Mutating a minibinder against D,D-heptose 1,7-bisphosphate phosphatase

This site on bacterial D,D-heptose 1,7-bisphosphate phosphatase poses a mixed chemical problem. A strand offers backbone hydrogen bonds, the helices beside it mingle nonpolar and charged side chains, and the nearby loops carry both acids and bases. A binder has to cover the nonpolar surface without leaving polar groups buried and unpaired.

Target sequence: MSSRRDRAIFLDRDGVINIDKEYLYKIEDFEFVDGIFDLIKSFQESGYMPIVVTNQSGIARGYYTQEDYMKLSEFMVNEFLKKGIKIEAVYHCPHSPDDDCRCRKPRSGMFSAAKSAFKLDMKNSIMIGDKDSDMLAALRAKVGRRVLFGKDKISKNATEIAESLKEIRPS

Starting minibinder, 67 residues: MIKISEKEDYLLIEVPIKDVEEIGDLLQKIRKKLGLPALIFVEFDEENGIARIRIYDAEEFRKRLKR

Here is the predicted structure of the unmutated complex.
Amino acid sequence: MSSRRDRAIFLDRDGVINIDKEYLYKIEDFEFVDGIFDLIKSFQESGYMPIVVTNQSGIARGYYTQEDYMKLSEFMVNEFLKKGIKIEAVYHCPHSPDDDCRCRKPRSGMFSAAKSAFKLDMKNSIMIGDKDSDMLAALRAKVGRRVLFGKDKISKNATEIAESLKEIRPS
Amino acid sequence: MIKISEKEDYLLIEVPIKDVEEIGDLLQKIRKKLGLPALIFVEFDEENGIARIRIYDAEEFRKRLKR
């Protein structure tokens, strides 16, 4: 029996929050995507809980450590806090594509854990990602609004496509 | 099966991955006690079958980053 509590804005990190720079782990290399602060702030002000869901296979592949990842994640969350934006939770999957885990997108394990932890109304929640695997993971978790972000993107699993974060508005 | 450890500046919860969806009520109680907002970082460690949940008091988190 589900009880509506909170809606989430689920966000991929690489390619949505920060510019994707393969196996990024250094704070000085972390660059925010244009419009991400205004996007998250507008959804938070509309009552959405911001939650990050990110695949981080660089850990399993040995490109950076769990500690490297945590320092970067703490930096990211603090930069949002400075702007009055609270990232409620950050979920990451440290596995390689070959590990057949439950958490790596397009599997939905990170979404399911968040749903339970925060009693989320998944049907009325949104996922913003830049890959089909993000859309499929969100679909499997019954996230009702699934936005594929980027130029010339297509996915049968997305409910809408946006070329700019500025196009994505609450409800 | 659930192990809870107090660390210097966060609470660590270790739970079997198969049970991570069953601890939502516990996490909400802890989040409420830590004040608003609590900051949560979740790692899935499939090799060891463990989800690791780090829960920071938001006030303490801000203090760490100023120092």
């Amino acid at each position: 029996m589900s009880s509506r509590r909170d809606r989430a804005i689920f966000l991929d990190r690489d390619g949505v929050i920060n510019i994707d720079k393969e196996y990024l782990y250094k704070i000085e290399d972390f660059e925010f995507v244009d419009g991400i602060f205004d996007l998250i702030k507008s959804f938070q002000e509309s009552g959405y809980m911001p939650i990050v869901v990110t695949n981080q296979s660089g850990i399993a592949r040995g490109y950076y450590t769990q500690e490297d990842y945590m320092k970067l994640s703490e930096f990211m969350v603090n930069e949002f806090l400075k702007k009055g934006i609270k990232i409620e939770a950050v979920y990451h999957c440290p596995h390689s594509p070959d590990d057949d885990c439950r958490c790596r997108k397009p599997r939905s394990g990170m979404f399911s854990a968040a749903k339970s932890a925060f009693k989320l109304d998944m049907k009325n929640s949104i996922m913003i990602g830049d890959k089909d695997s993000d859309m499929l993971a969100a679909l499997r978790a019954k996230v009702g609004r699934r936005v594929l972000f980027g130029k010339d993107k297509i996915s049968k699993n997305a409910t809408e496509i946006a070329e700019s974060l500025k196009e994505i508005r609450p409800s | 099966m659930i192990k809870i450890s107090e660390k210097e500046d966060y609470l660590l919860i270790e739970v079997p991955i198969k049970d991570v969806e069953e601890i939502g009520d516990l996490l909400q109680k802890i989040r409420k006690k830590l004040g608003l907002p609590a900051l949560i970082f979740v790692e899935f460690d499939e090799e060891n079958g463990i989800a690791r949940i780090r829960i920071y008091d938001a006030e303490e988190f801000r203090k760490r980053l100023k120092r």

All structures and binding changes described here are computational predictions, not observations. Each design mutates the reference, meaning the best binder so far, which is initially the starting sequence.

Design 1. E46D shortens a binder loop glutamate that lies against target H95 and C101, with a backbone hydrogen bond to H95. Following this mutation, the binder is predicted to bind more weakly, and the reference stands. D46 keeps the H95 contacts but loses C101, and binder F44 loses target Y91. The shorter side chain probably lacks the reach for this target loop.

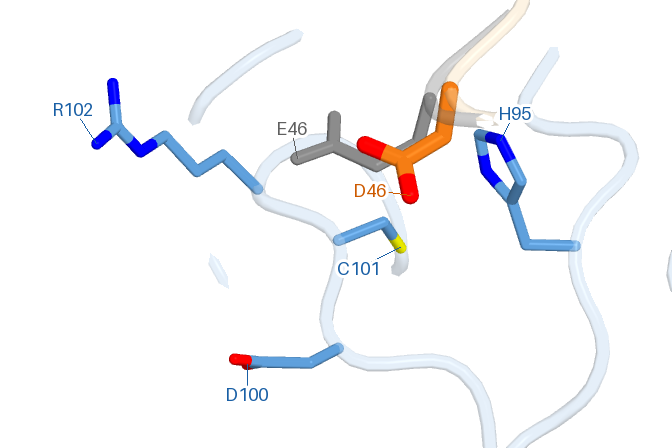
E46D beside target H95, D100, C101 and R102, with the old side chain gray, the new one orange and target residues blue. In every panel, a dashed line is a polar contact in that particular model; the text follows the consensus of the predictions, so the two can differ.

Design 2. E46K reverses the charge of the same glutamate next to target H95 and C101. With the reference as the baseline, it raises predicted affinity greatly, and this design becomes the reference. K46 retains those contacts, adds target D99 and D100, and hydrogen-bonds to the D99 backbone. Binder Q28 trades its bond to target A117 for contact with K119, and binder R31 no longer sits near the like-charged target K86. A long, positive side chain likely suits the acidic loop.

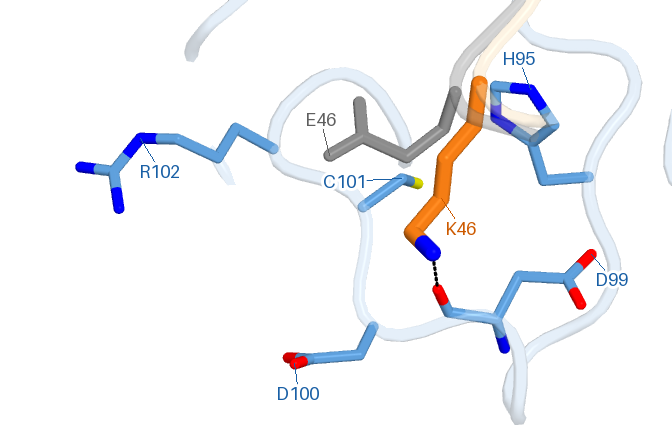
E46K with target H95, D99, D100, C101 and R102.

Design 3. F44E puts an acid in the binder's third strand, replacing a ring that rests on target Y91, C103 and M110. In the model, it appears to impair binding severely and is dropped. No reliable bound arrangement emerges, so new contacts cannot be assigned. Placing a charge in this largely nonpolar patch is the likely cost.

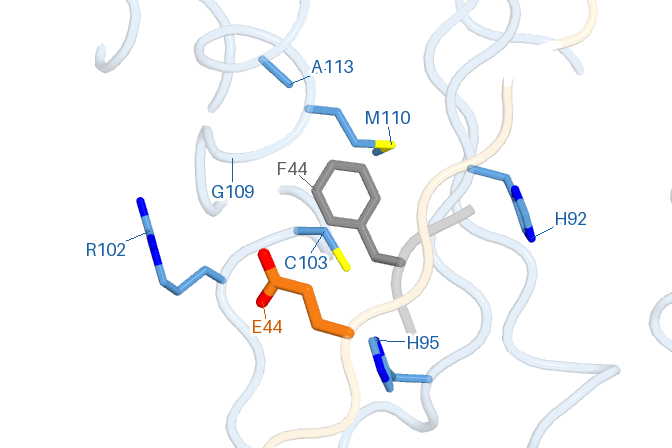
F44E with target residues including H95, C103 and M110.

Design 4. L36N places an amide at a binder loop position with no persistent target contact. For binding, the mutation is predicted to be roughly neutral, and it is not kept. N36 also stays clear of the target, which probably explains the indifference.

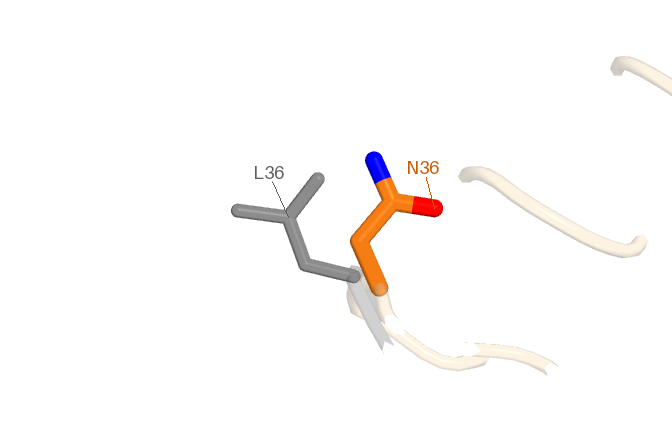
L36N, with no target residue near enough to draw.

Design 5. L27N replaces a leucine in the binder's first helix that leans on target A117. Following this change, modelled binding is weaker, so L27 stays. N27 only grazes A117, and binder Q28 loses target K119. A smaller, polar side chain seems a poor partner for the alanine methyl group.

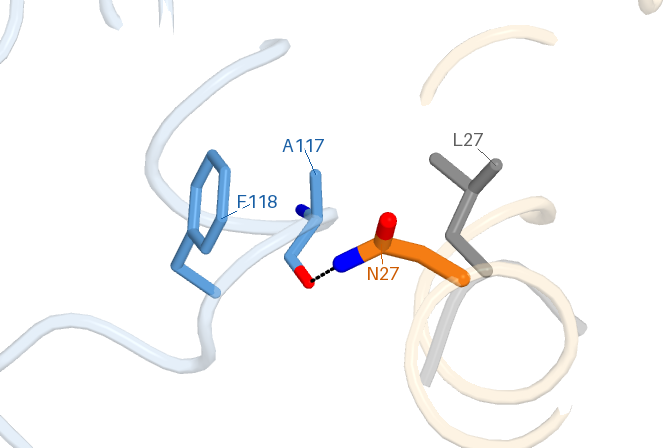
L27N with target A117 and F118.

Design 6. Q28F, F44Y and R64Y come together. In the reference, Q28 touches target K119, F44 covers target Y91, C103 and M110, and R64 forms a salt bridge with target E74. Against that baseline, the set leaves computed affinity about level and is not retained. F28 adds target A117, Y44 loses Y91 and M110, and Y64 has no stable partner. Binder E21 gains a salt bridge to target R102, while binder V20 loses target A113. Gains and losses may cancel, but the individual effects are unresolved.

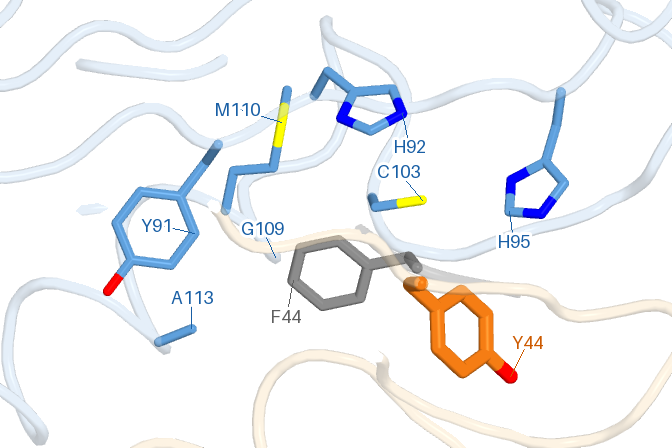
F44Y with target residues including Y91, H95, C103 and M110.

Design 7. V42N alters a third-strand valine that contacts target Y91 and pairs its backbone with target V90 and H92. The mutation appears to impair predicted binding sharply and is discarded. N42 still touches Y91, but its backbone pairing is gone. Binder A38 and L39 lose target K86, and binder F44 loses Y91. Valine's nonpolar surface and preference for strands probably help seat this segment.

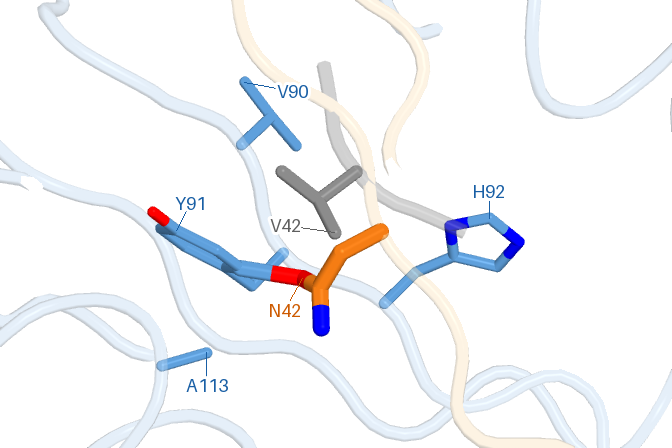
V42N with target V90, Y91, H92 and A113.

Design 8. F61I removes a ring in the binder's second helix that spans target E74, V77, N78 and L81. For binding, this is computed to be detrimental, and F61 remains. I61 merely brushes N78 and L81, and binder R54 loses target M70. Isoleucine seems too small to cover this helix face, although it is hydrophobic.

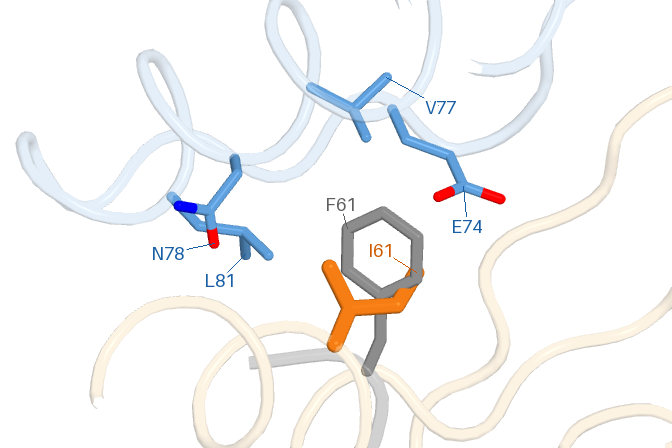
F61I with target E74, V77, N78 and L81.

Design 9. I40Q changes a third-strand residue that sits against target A89 and F118 and pairs its backbone with target E88 and V90. Following the mutation, the binder is expected to bind more strongly, and it becomes the reference. Q40 makes the same contacts, while binder Q28 loses target K119. The contacts do not explain the gain.

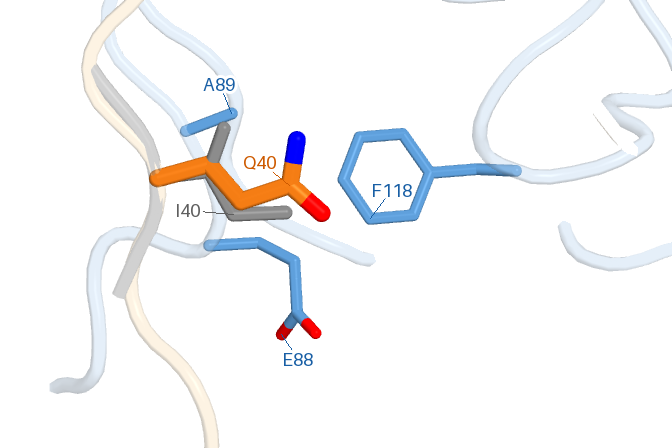
I40Q with target E88, A89 and F118.

Design 10. F44M substitutes a flexible chain for the ring lying on target Y91, C103 and M110. Relative to the reference, it lowers predicted affinity and is set aside. M44 keeps C103 and the backbone bond to target H95, and adds backbone pairing with target H92, but loses Y91 and M110. The patch apparently favors the breadth of a ring.

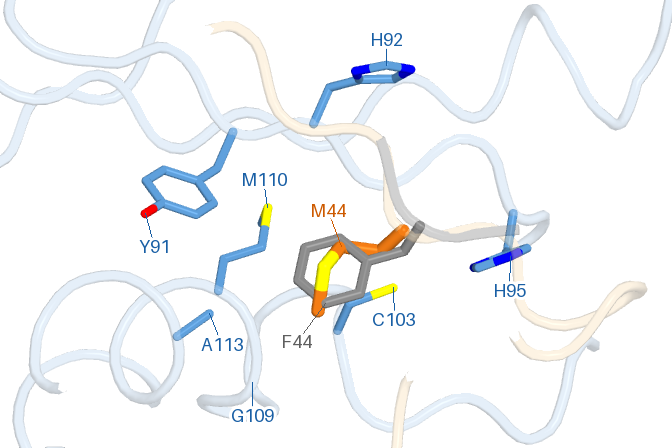
F44M with target residues including Y91, H92, C103 and M110.

Design 11. K18E reverses a charge in the binder's first helix, at a position without lasting target contact. It appears to have essentially no effect on modelled binding, and the reference is unchanged. E18 finds no steady partner either, so it probably faces mostly solvent.

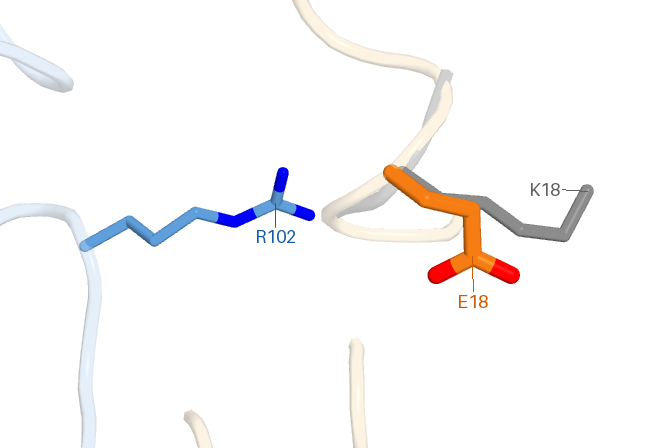
K18E with target R102.

Design 12. L39I shifts the branch point of a third-strand side chain touching target V77 and K86. For binding, the prediction is about neutral, and L39 stays. I39 keeps both contacts and adds target L81, while binder P37 gains K86. Either isomer seems to fit, and the added contacts bring no clear benefit.

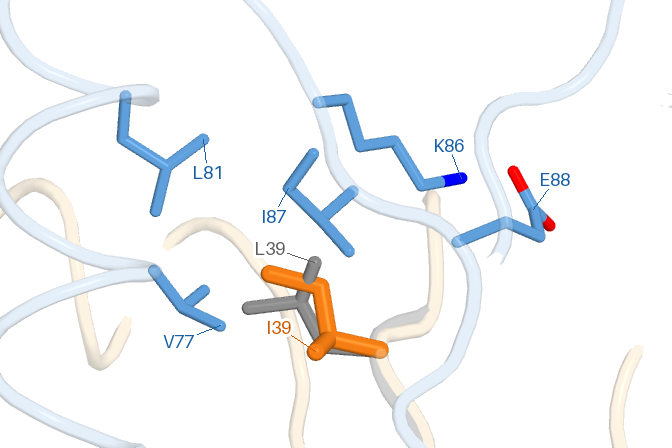
L39I with target V77, L81, K86, I87 and E88.

Design 13. Q40M exchanges the amide beside target A89 and F118 for a thioether. Following the exchange, the binder is predicted to bind about as strongly as before, so Q40 is retained. M40 preserves those contacts and the backbone pairing; binder Q28 and P37 gain target K119 and K86, respectively. Since methionine matches glutamine, the advantage over isoleucine may come from length and flexibility more than polarity.

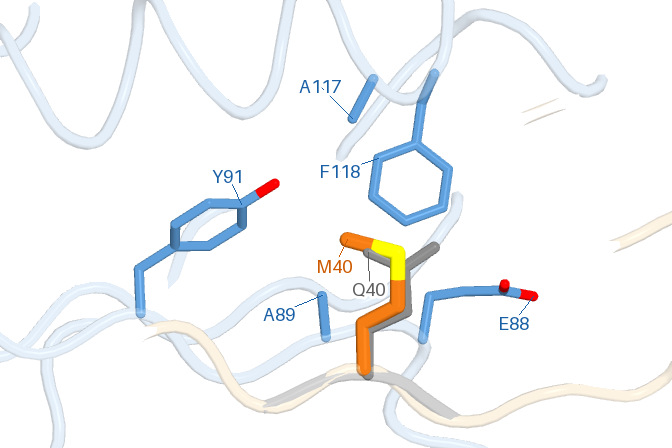
Q40M with target E88, A89, Y91, A117 and F118.

Design 14. E21D, I23G and V42T are combined. E21 touches target S112 and has a backbone bond to target S116, I23 skims S116, and V42 lies along target V90, Y91 and H92. With the reference as the baseline, the trio lowers computed affinity greatly and is dropped. T42 keeps valine's contacts, but D21 scarcely reaches S116 and G23 has no stable contact. Binder G24 and L27 lose target S116 and A117, respectively. Glycine may loosen the first helix, and threonine's hydroxyl may be costly to bury, but no single mutation can be blamed.

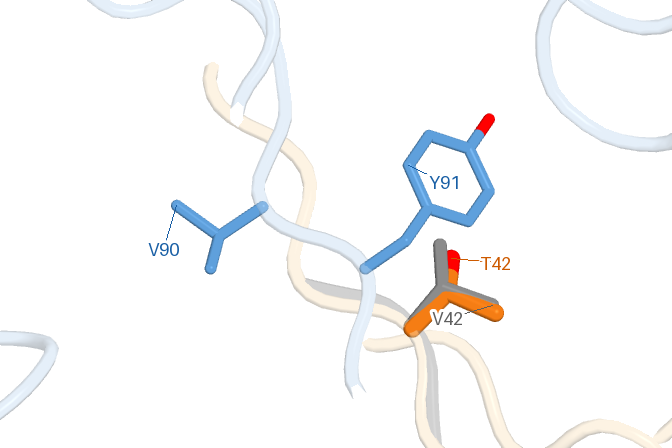
V42T with target V90 and Y91.

Design 15. V42Q puts a longer, polar side chain in place of the valine against target Y91. It appears to impair binding heavily in the prediction, and V42 stays. Q42 keeps Y91 and the backbone pairing, while binder Q40 gains a hydrogen bond to Y91 and binder F44 loses contact with it. Taken with V42N, this suggests that the position needs a compact nonpolar side chain even when the strands remain paired.

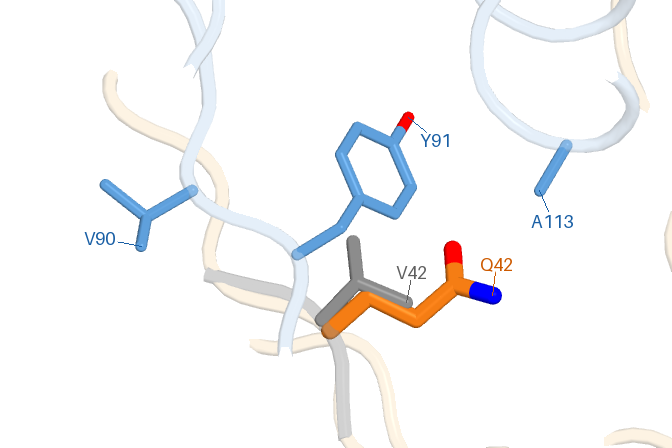
V42Q with target V90, Y91 and A113.

Design 16. K18E, L36K and A38S change two binder positions without steady target contact and a third, A38, that has a backbone hydrogen bond to target K86. For binding, the combination is predicted to be beneficial, and it becomes the reference. E18 and K36 remain unengaged, S38 keeps the bond, and binder L39 loses K86. These contacts do not account for the improvement. K18E alone is about neutral in design 11, but neither of the other mutations is tested separately.

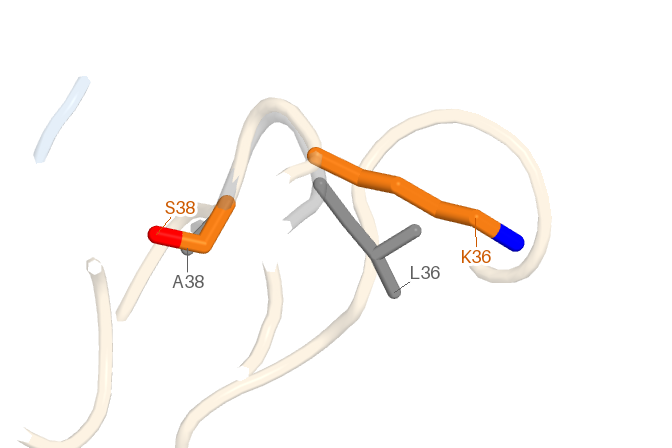
A38S and L36K, with no target residue near enough to draw.

Design 17. L65V trims a second-helix leucine that meets target E74 and N78. Following this mutation, expected binding is about as strong as before, and the reference keeps L65. V65 reaches both residues, so a smaller nonpolar group seems sufficient.

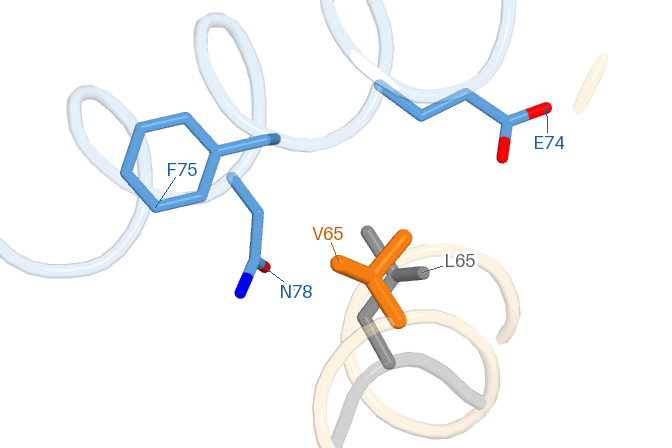
L65V with target E74, F75 and N78.

The best binder overall is design 16, which carries K18E, L36K, A38S, I40Q and E46K. It is predicted to bind far more strongly than the starting design, and its interface is modelled with confidence.

Final sequence: MIKISEKEDYLLIEVPIEDVEEIGDLLQKIRKKLGKPSLQFVEFDKENGIARIRIYDAEEFRKRLKR

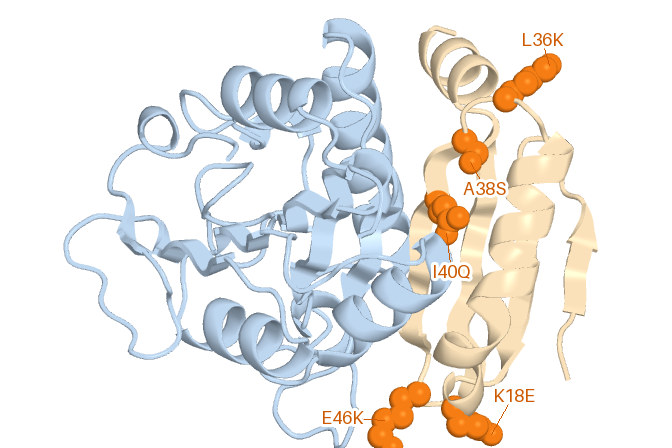
The whole final complex, with the target pale blue, the binder pale orange and the side chains that differ from the start as orange spheres.

For this target, the predictions favor a binder strand whose positions 40 and 42 pair with the backbone of target E88, V90 and H92. Along that strand they prefer glutamine or methionine at 40, compact nonpolar valine at 42, and phenylalanine at 44 against target Y91, C103 and M110. Just beyond it, lysine at 46 suits the acidic target loop around D100. On the flanks, they favor leucine at 27 against target A117 and a broad ring at 61 across the target helix from E74 to L81. Binder F41 also lies against that helix, though its preferences are untested. Positions 39 and 65 tolerate the conservative swaps tried, and binder E18, K36 and S38 are favored as a set.

The predictions argue against amides at 42, an acid at 44 or 46, a small polar residue at 27, and replacing the ring at 44 or 61 with a smaller nonpolar chain.